Client: My target is the DNA transformation protein TfoX from Kaistia.

Target sequence: MNADLDYLAELFEPVGNVRIRRMFGGLGFFRDGLMFGIWQDEVIYLKVDDVTRAAFEAEGCGPFVYGSKNGRDTSLSYYRMPERLLDDTDELRHWALAAIDVAVRANAAKSLKKRK

Starting minibinder, 71 residues: MSEEERKAREARLRLFIAVLLYEAFYSGKISLEAIREIFKRLSGDNTDEELDRMARFIREMAEEMRRAAAQ

Predicted structure:
Amino acid sequence: MNADLDYLAELFEPVGNVRIRRMFGGLGFFRDGLMFGIWQDEVIYLKVDDVTRAAFEAEGCGPFVYGSKNGRDTSLSYYRMPERLLDDTDELRHWALAAIDVAVRANAAKSLKKRK
Amino acid sequence: MSEEERKAREARLRLFIAVLLYEAFYSGKISLEAIREIFKRLSGDNTDEELDRMARFIREMAEEMRRAAAQ
């Protein structure tokens, strides 16, 4: 577990201002308190919305899914990061920044609804 | 199911729930008290200590977000 944290911290260092924290059953990736990624069982997932989903699908990368009763799956808006990015620091940085942008957009939309 | 398989399934469920609750909390759709109640019902084996750690974690993240916005 500590080796995984050290590895992930080094991997995301070029992104800058990333905090990695334990989240029951895995790790979470945060910038300024906004979750933009998660890690479990050697797989990194990045936050996705309608702007970025096609890029993940083009790589054959799908969402984090928990299988519910009798084949009803529920999923999160976090998709597997393409494994090829592990060897391409510059492109990994761009994908991570895009996931951070997703988190920022989602938070801004909710803040506007709470404006009173 | 082996003990390893059960532990892996539980870990996946816990992370799935944690992310869902985080998302719901920051959307304003759920209170911290409701988060505690949901964990209690869904997990069955979660201790109050585990629920308190989750609540504290979510609250701390919200405070970091507020401080960043104030800068």

What site does it occupy?

Consultant: The binder's first helix lies across target strands and loops. Its Leu15, Phe16 and Val19 cover a largely hydrophobic surface that includes the target's Met23, Met35, Ile38, Phe64 and Leu76, while its Glu23 pairs with target Lys47. All structures and outcomes here are computed, with no experiment behind them. Each design is compared with the best so far, the reference.

Client: Should I prioritize L15M when choosing which binders to make?

Consultant: No particular reason; predicted binding is about unchanged, so the start remains the reference. Like leucine, the binder's Met15 rests against target Met23, Gly26, Gln40 and Phe64 and shares a backbone hydrogen bond with Phe24. It also reaches target Gly25 and Ile38, but binder Ala11 loses its backbone hydrogen bond to Gln40, perhaps offsetting that gain.

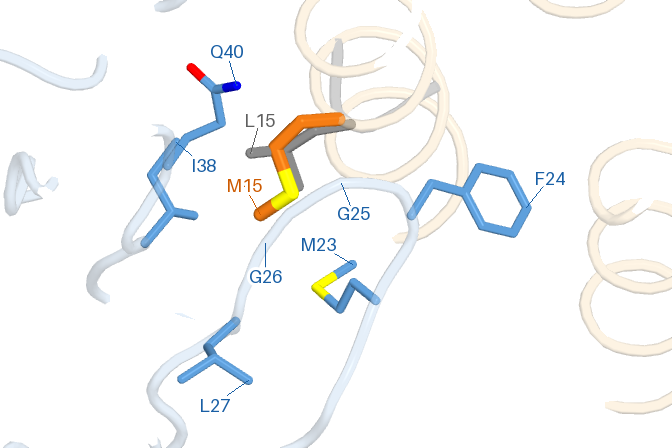
L15M, with the old side chain gray, the new one orange and target residues blue, including Met23, Phe24, Ile38 and Gln40. Here and below, any dashes link polar atoms that lie close in one sampled model; the text counts only contacts that most of the models share.

Client: Does R9W with R53Y strengthen binding?

Consultant: No, predicted binding gets weaker, and both are dropped. Arg9, in the binder's first helix, hydrogen-bonds to target Tyr66, whereas Arg53, in its third, has no lasting target contact. Losing that bond may matter, but this design cannot be placed reliably, and either mutation could be responsible.

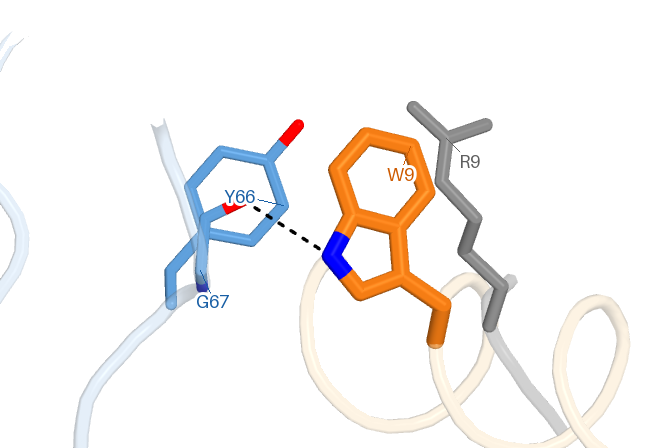
R9W beside target Tyr66 and Gly67.

Client: Could V19F with E23L give the binder a tighter hold?

Consultant: No, a far looser hold is predicted, so the reference stands. Binder Val19 nestles among target Met35, Ile38, Leu76 and Tyr78, and binder Glu23 bonds to Lys47 and Tyr78. No dependable pose emerges. Phenylalanine may crowd the valine's space, and leucine can form neither glutamate's salt bridge nor its hydrogen bond.

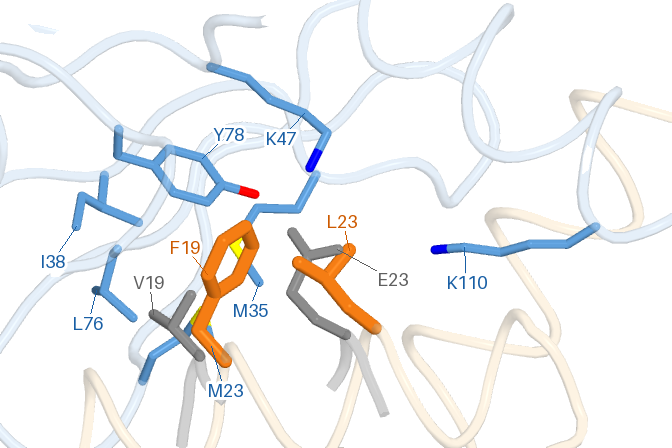
V19F and E23L laid onto the earlier pose, near target Met35, Ile38, Lys47 and Tyr78.

Client: Is the version with L15F and M65E a better binder than the reference?

Consultant: Yes, it is predicted to be the better binder and becomes the reference. Binder Phe15 gives up the backbone bond to target Phe24 but adds contact with Leu27 and Ile38, as suits a broad hydrophobic ring. In the third helix, where Met65 has no stable partner, Glu65 forms salt bridges with target Arg19 and Arg21 and lies against Phe30. Binder Phe57 and Ile58 also settle onto target Phe24. Both mutations look useful, though this comparison cannot divide the credit.

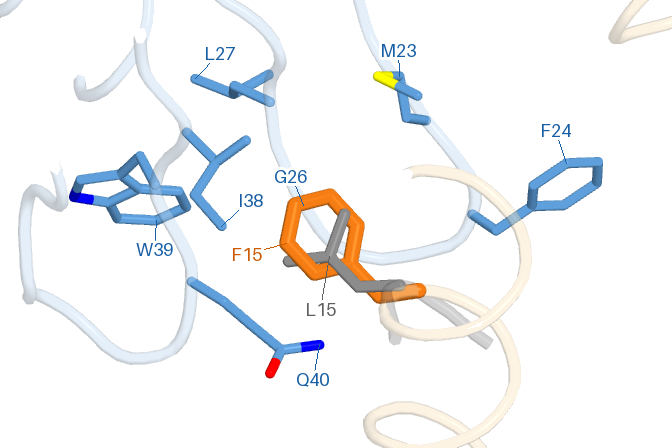
L15F among target Met23, Leu27, Ile38 and Gln40.

Client: How's binding affected by F57M?

Consultant: It isn't, really, in the prediction, so Phe57 stays. Either side chain at this third-helix position leans on target Phe24, suggesting that a flexible hydrophobic group can replace the ring. Meanwhile, the hydrogen bond to target Gly33's backbone passes from binder Tyr22 to Tyr26.

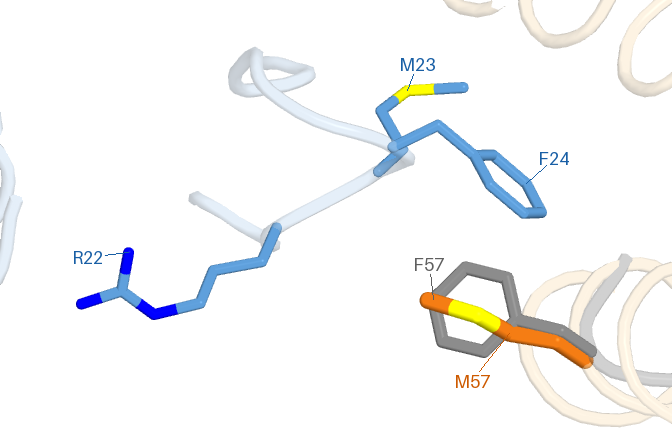
F57M beside target Arg22, Met23 and Phe24.

Client: What happens to binding if we go with Y22H?

Consultant: Predicted binding gets much weaker, and the mutation is dropped. Tyr22, in the binder's first helix, lays its ring against target Phe30 and Met35 and hydrogen-bonds to Gly33's backbone. Histidine is shorter and more polar, so it may do both jobs poorly, although there is no trustworthy pose to confirm this.

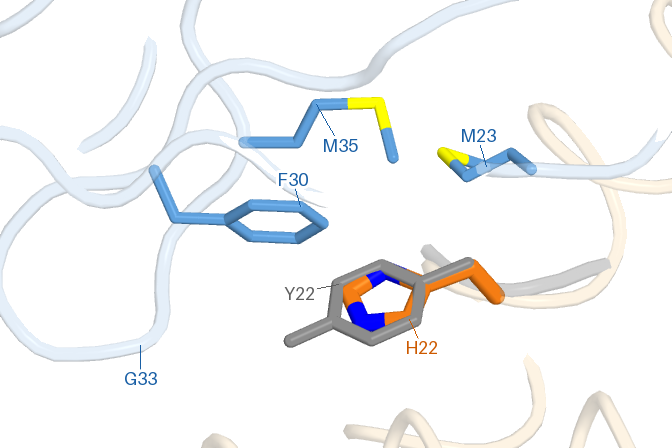
Y22H near target Met23, Phe30, Gly33 and Met35.

Client: Should I prioritize R14F with Y22N?

Consultant: No, deprioritize it; predicted binding falls sharply. Binder Arg14 only grazes target Phe24, while Tyr22 provides both packing and a hydrogen bond. Small, polar asparagine is therefore my main suspect, in line with the histidine result. Still, the design's placement is uncertain and R14F may contribute.

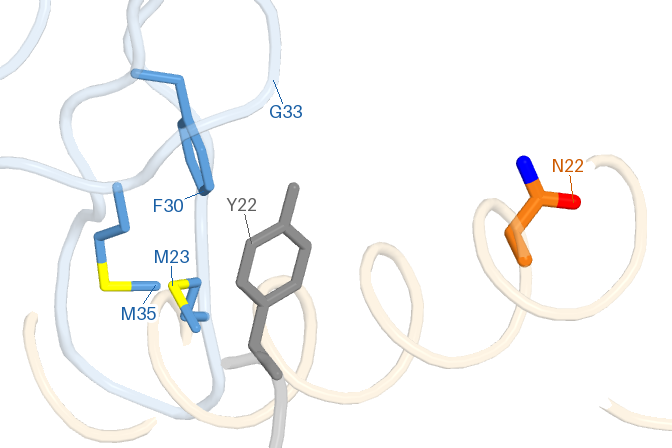
Y22N laid onto the earlier pose, near target Phe30, Gly33 and Met35.

Client: Does E65S strengthen binding?

Consultant: No, modelled binding gets weaker, so Glu65 stays. Serine loses the salt bridges to target Arg19 and Arg21, along with the Phe30 contact. The binder also shifts, separating its Val19 from target Met35 and its Met54 from target Phe24. This lone mutation suggests that glutamate helps anchor the third helix.

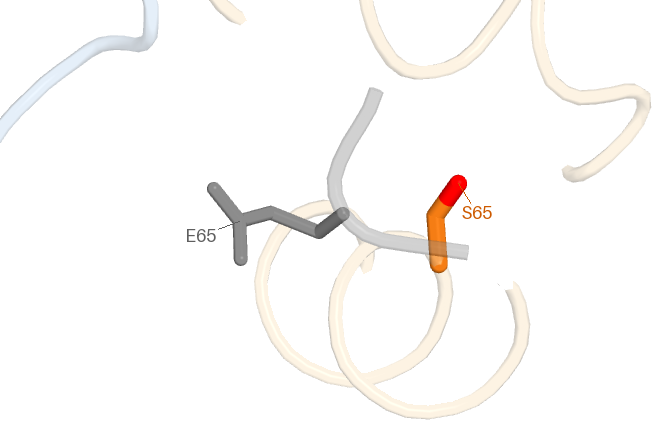
E65S, with the old binder laid onto the new pose and no target residue close enough to draw.

Client: Could A68Q with A69R tighten the hold?

Consultant: No, a looser hold is expected, and both alanines stay. Near the end of the binder's third helix, Ala68 sits against target Arg19 and Ala69 against Asp32. Their replacements merely brush target Lys113 and Ala109, respectively, in a shifted pose. Small side chains may let this end lie close to the target.

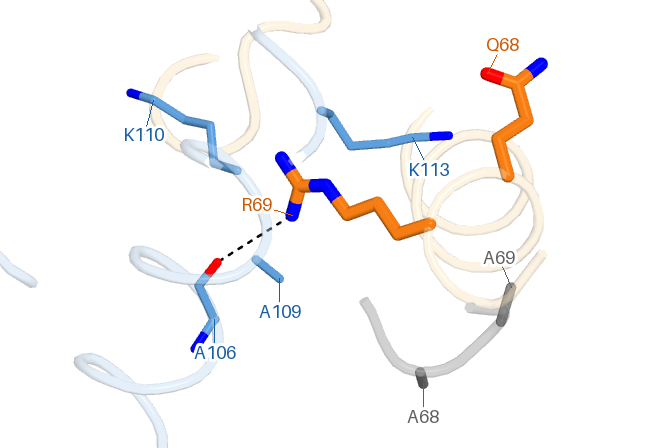
A68Q and A69R, with the old binder laid onto the new pose, near target Ala109, Lys110 and Lys113.

Client: Is the version with A11R and M61L a better binder than the reference?

Consultant: Yes, it is predicted to bind better and is the new reference. Like alanine, binder Arg11 skims target Phe24 and Gln40, but it also approaches Asp41, whose charge complements it. Binder Leu61 keeps methionine's contacts with target Arg21 and Met23 using a less flexible side chain. Binder Phe15 gains contact with target Trp39, and binder Phe39 with target Phe24. Neither mutation can be credited alone.

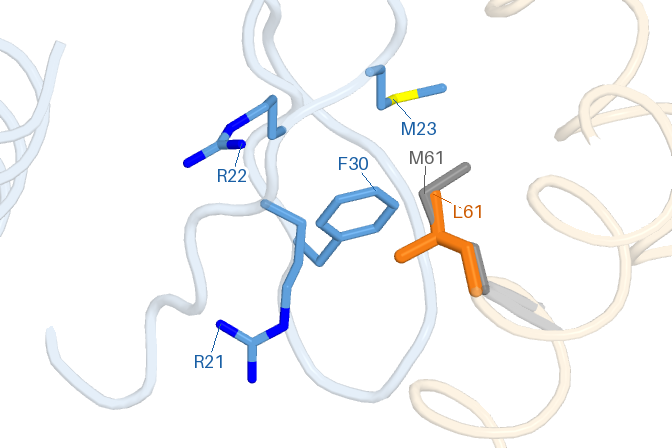
M61L beside target Arg21, Arg22, Met23 and Phe30.

Client: How's binding affected by R11K with E65Q?

Consultant: Very negatively, by the prediction, so neither is kept. Binder Lys11 makes firmer contacts than arginine, including a salt bridge with target Asp41. However, neutral Gln65 loses the bridges to target Arg19 and Arg21 and only grazes Lys110. Since glutamine is about glutamate's size, the missing charge is the likelier cause.

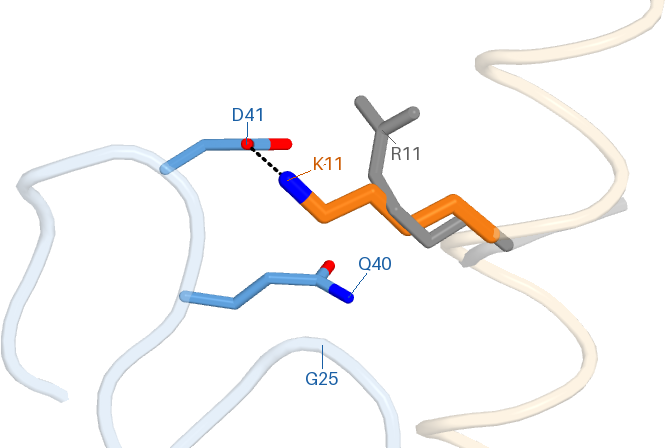
R11K beside target Gly25, Gln40 and Asp41.

Client: What happens to binding with Y22E?

Consultant: It gets far weaker in the model, and Tyr22 stays. Glutamate still touches target Phe30 and Met35 but loses the hydrogen bond to Gly33. Binder Ala18, Met54 and Phe57 also come away from target Phe24. A charge against hydrophobic neighbors is probably a poor substitute for an aromatic ring.

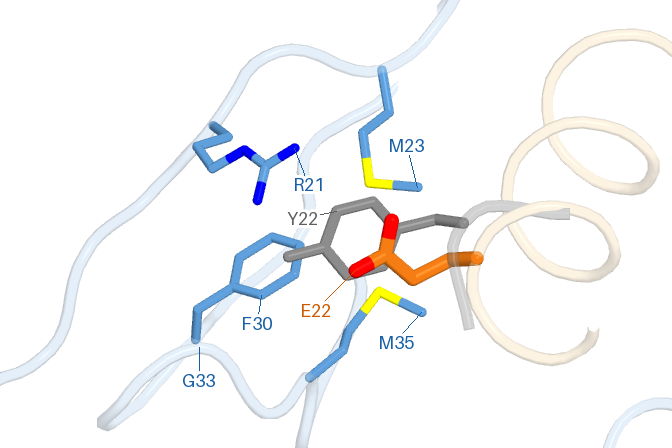
Y22E near target Arg21, Phe30, Gly33 and Met35.

Client: Should I prioritize L20F with E65D?

Consultant: No, deprioritize it; computed binding falls steeply. In the binder's first helix, Phe20 meets target Leu76 just as leucine does. Asp65 keeps glutamate's charge yet loses its grip on target Arg19, Arg21 and Phe30, and other third-helix residues leave target Phe24. Aspartate may simply be too short, though L20F could share the blame.

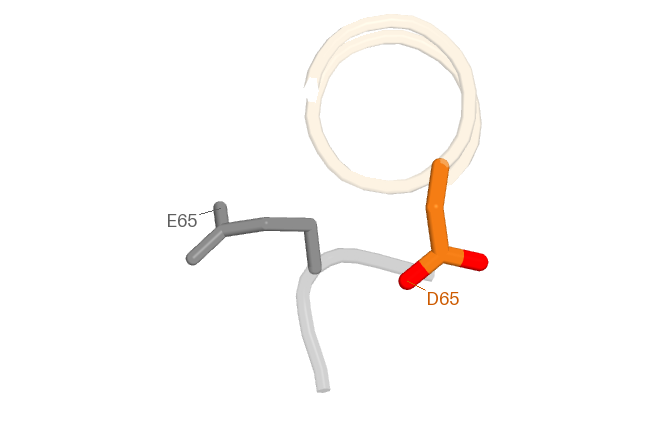
E65D, with the old binder laid onto the new pose and no target residue near enough to show.

Client: Does V19F alone strengthen binding?

Consultant: No, predicted binding gets much weaker, so Val19 stays. The ring retains target Met35 and Ile38 but trades Leu76 and Tyr78 for Met23, Leu27 and Gly28. Binder Phe15 loses target Leu27 and Phe64, suggesting that the rings compete for room. This mutation could by itself account for the earlier result with E23L.

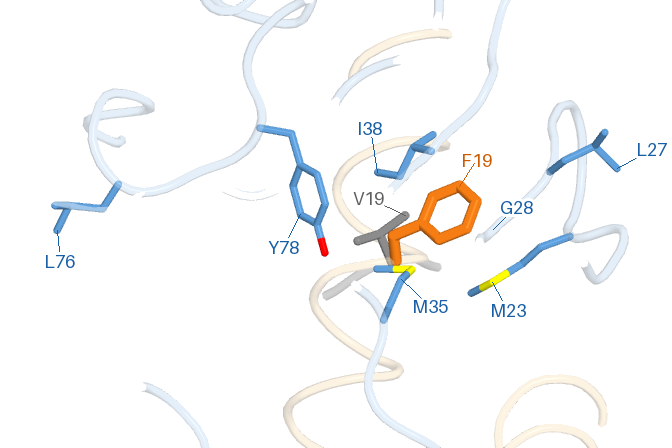
V19F among target Met23, Leu27, Met35, Ile38, Leu76 and Tyr78.

Client: Could S43G give a tighter hold?

Consultant: Yes, a tighter hold is predicted, making this design the reference. Neither residue at this second-helix position has a steady partner on the target, so direct contacts don't explain it. Elsewhere, binder Arg9 gains a hydrogen bond to target Gly67's backbone, binder Ala18 meets target Met23, and binder Leu42 meets target Tyr66. Glycine's backbone freedom may allow that adjustment.

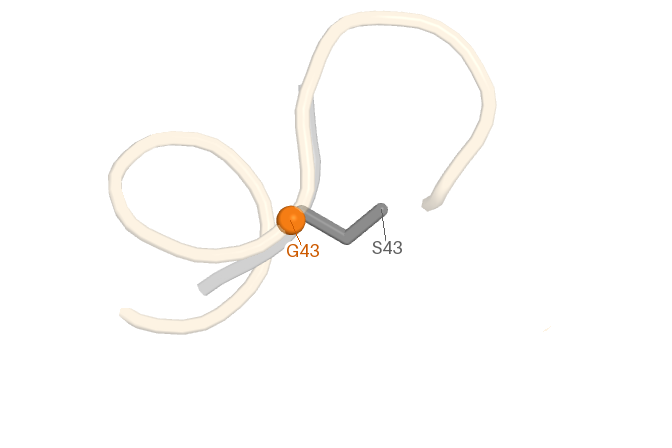
S43G, with the old binder laid onto the new pose and no target residue within drawing range.

Client: Is the version with F16H and L42V a better binder than the reference?

Consultant: No, it is predicted to be poorer and is set aside. Binder His16 keeps phenylalanine's target neighbors, including Phe64, Tyr66 and Leu76, but its polar ring may suit them less. Binder Val42 loses leucine's contact with target Ser68 while adding a backbone hydrogen bond to Tyr66. The contacts don't reveal which mutation is responsible.

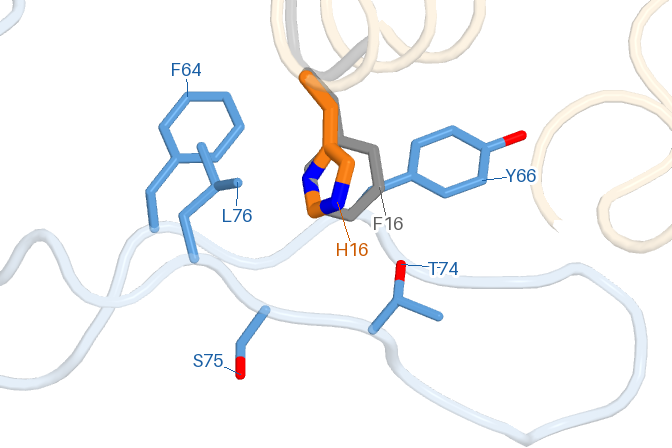
F16H among target Phe64, Tyr66, Thr74, Ser75 and Leu76.

Client: How's binding affected by R14F with L20G?

Consultant: Negatively, in the prediction, so the reference stands. Binder Phe14 turns arginine's glancing touch on target Phe24 into proper packing, but Gly20 loses leucine's contact with target Leu76. Binder Arg9 also loses its bond to target Gly67. Glycine may both leave a gap and destabilize the first helix, although its effect isn't isolated.

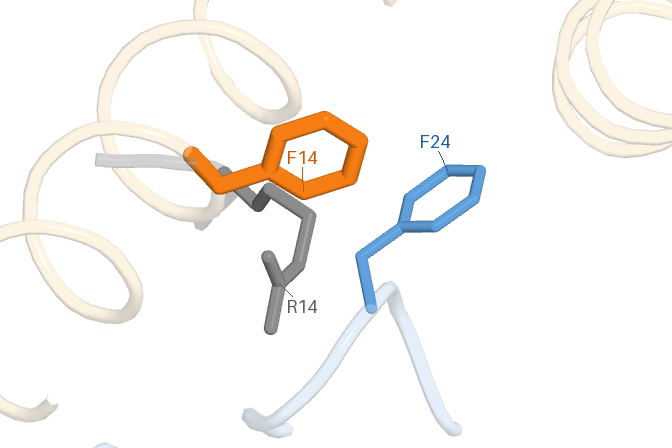
R14F beside target Phe24.

Client: Which design is best overall?

Consultant: The one carrying A11R, L15F, S43G, M61L and M65E. Its predicted binding is far better than the start's, and its interface is modelled with confidence.

Final sequence: MSEEERKARERRLRFFIAVLLYEAFYSGKISLEAIREIFKRLGGDNTDEELDRMARFIRELAEEERRAAAQ

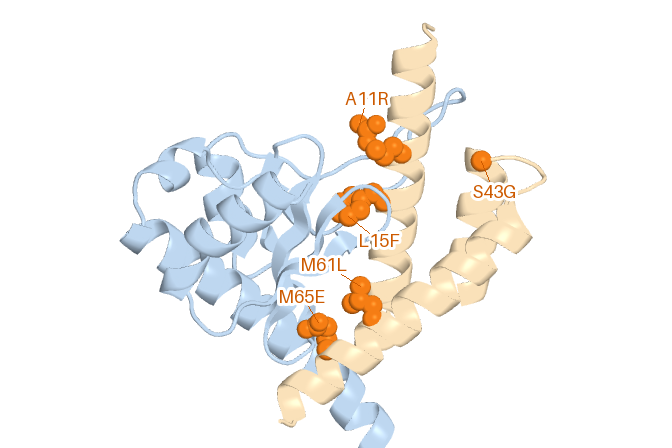
The final complex, with the target pale blue, the binder pale orange and side chains that differ from the start as orange spheres.

Client: So what does this target want from a binder?

Consultant: The predictions favor a closely fitted hydrophobic face on the binder's first helix: Phe15 and Phe16 for broad packing, compact Val19, and Leu20 against target Leu76. Binder Tyr22 supplies both a ring and a hydrogen bond, and every design replacing it fares far worse. In the final model, binder Arg11 and Glu23 pair with target Asp41 and Lys47, though their separate worth is unresolved.

On the third helix, the predictions favor hydrophobic residues around target Phe24, with phenylalanine or methionine serving at binder position 57. Glu65 appears to need both its charge and its reach to engage target Arg19 and Arg21, and alanines seem to suit binder positions 68 and 69. Glycine is favored at 43, without direct contact.

They argue against a bulky ring at binder position 19, smaller polar or charged residues at 22, and neutral or shorter ones at 65. More tentatively, because those mutations come paired, they disfavor histidine at 16, glycine at 20 and long side chains at 68 and 69.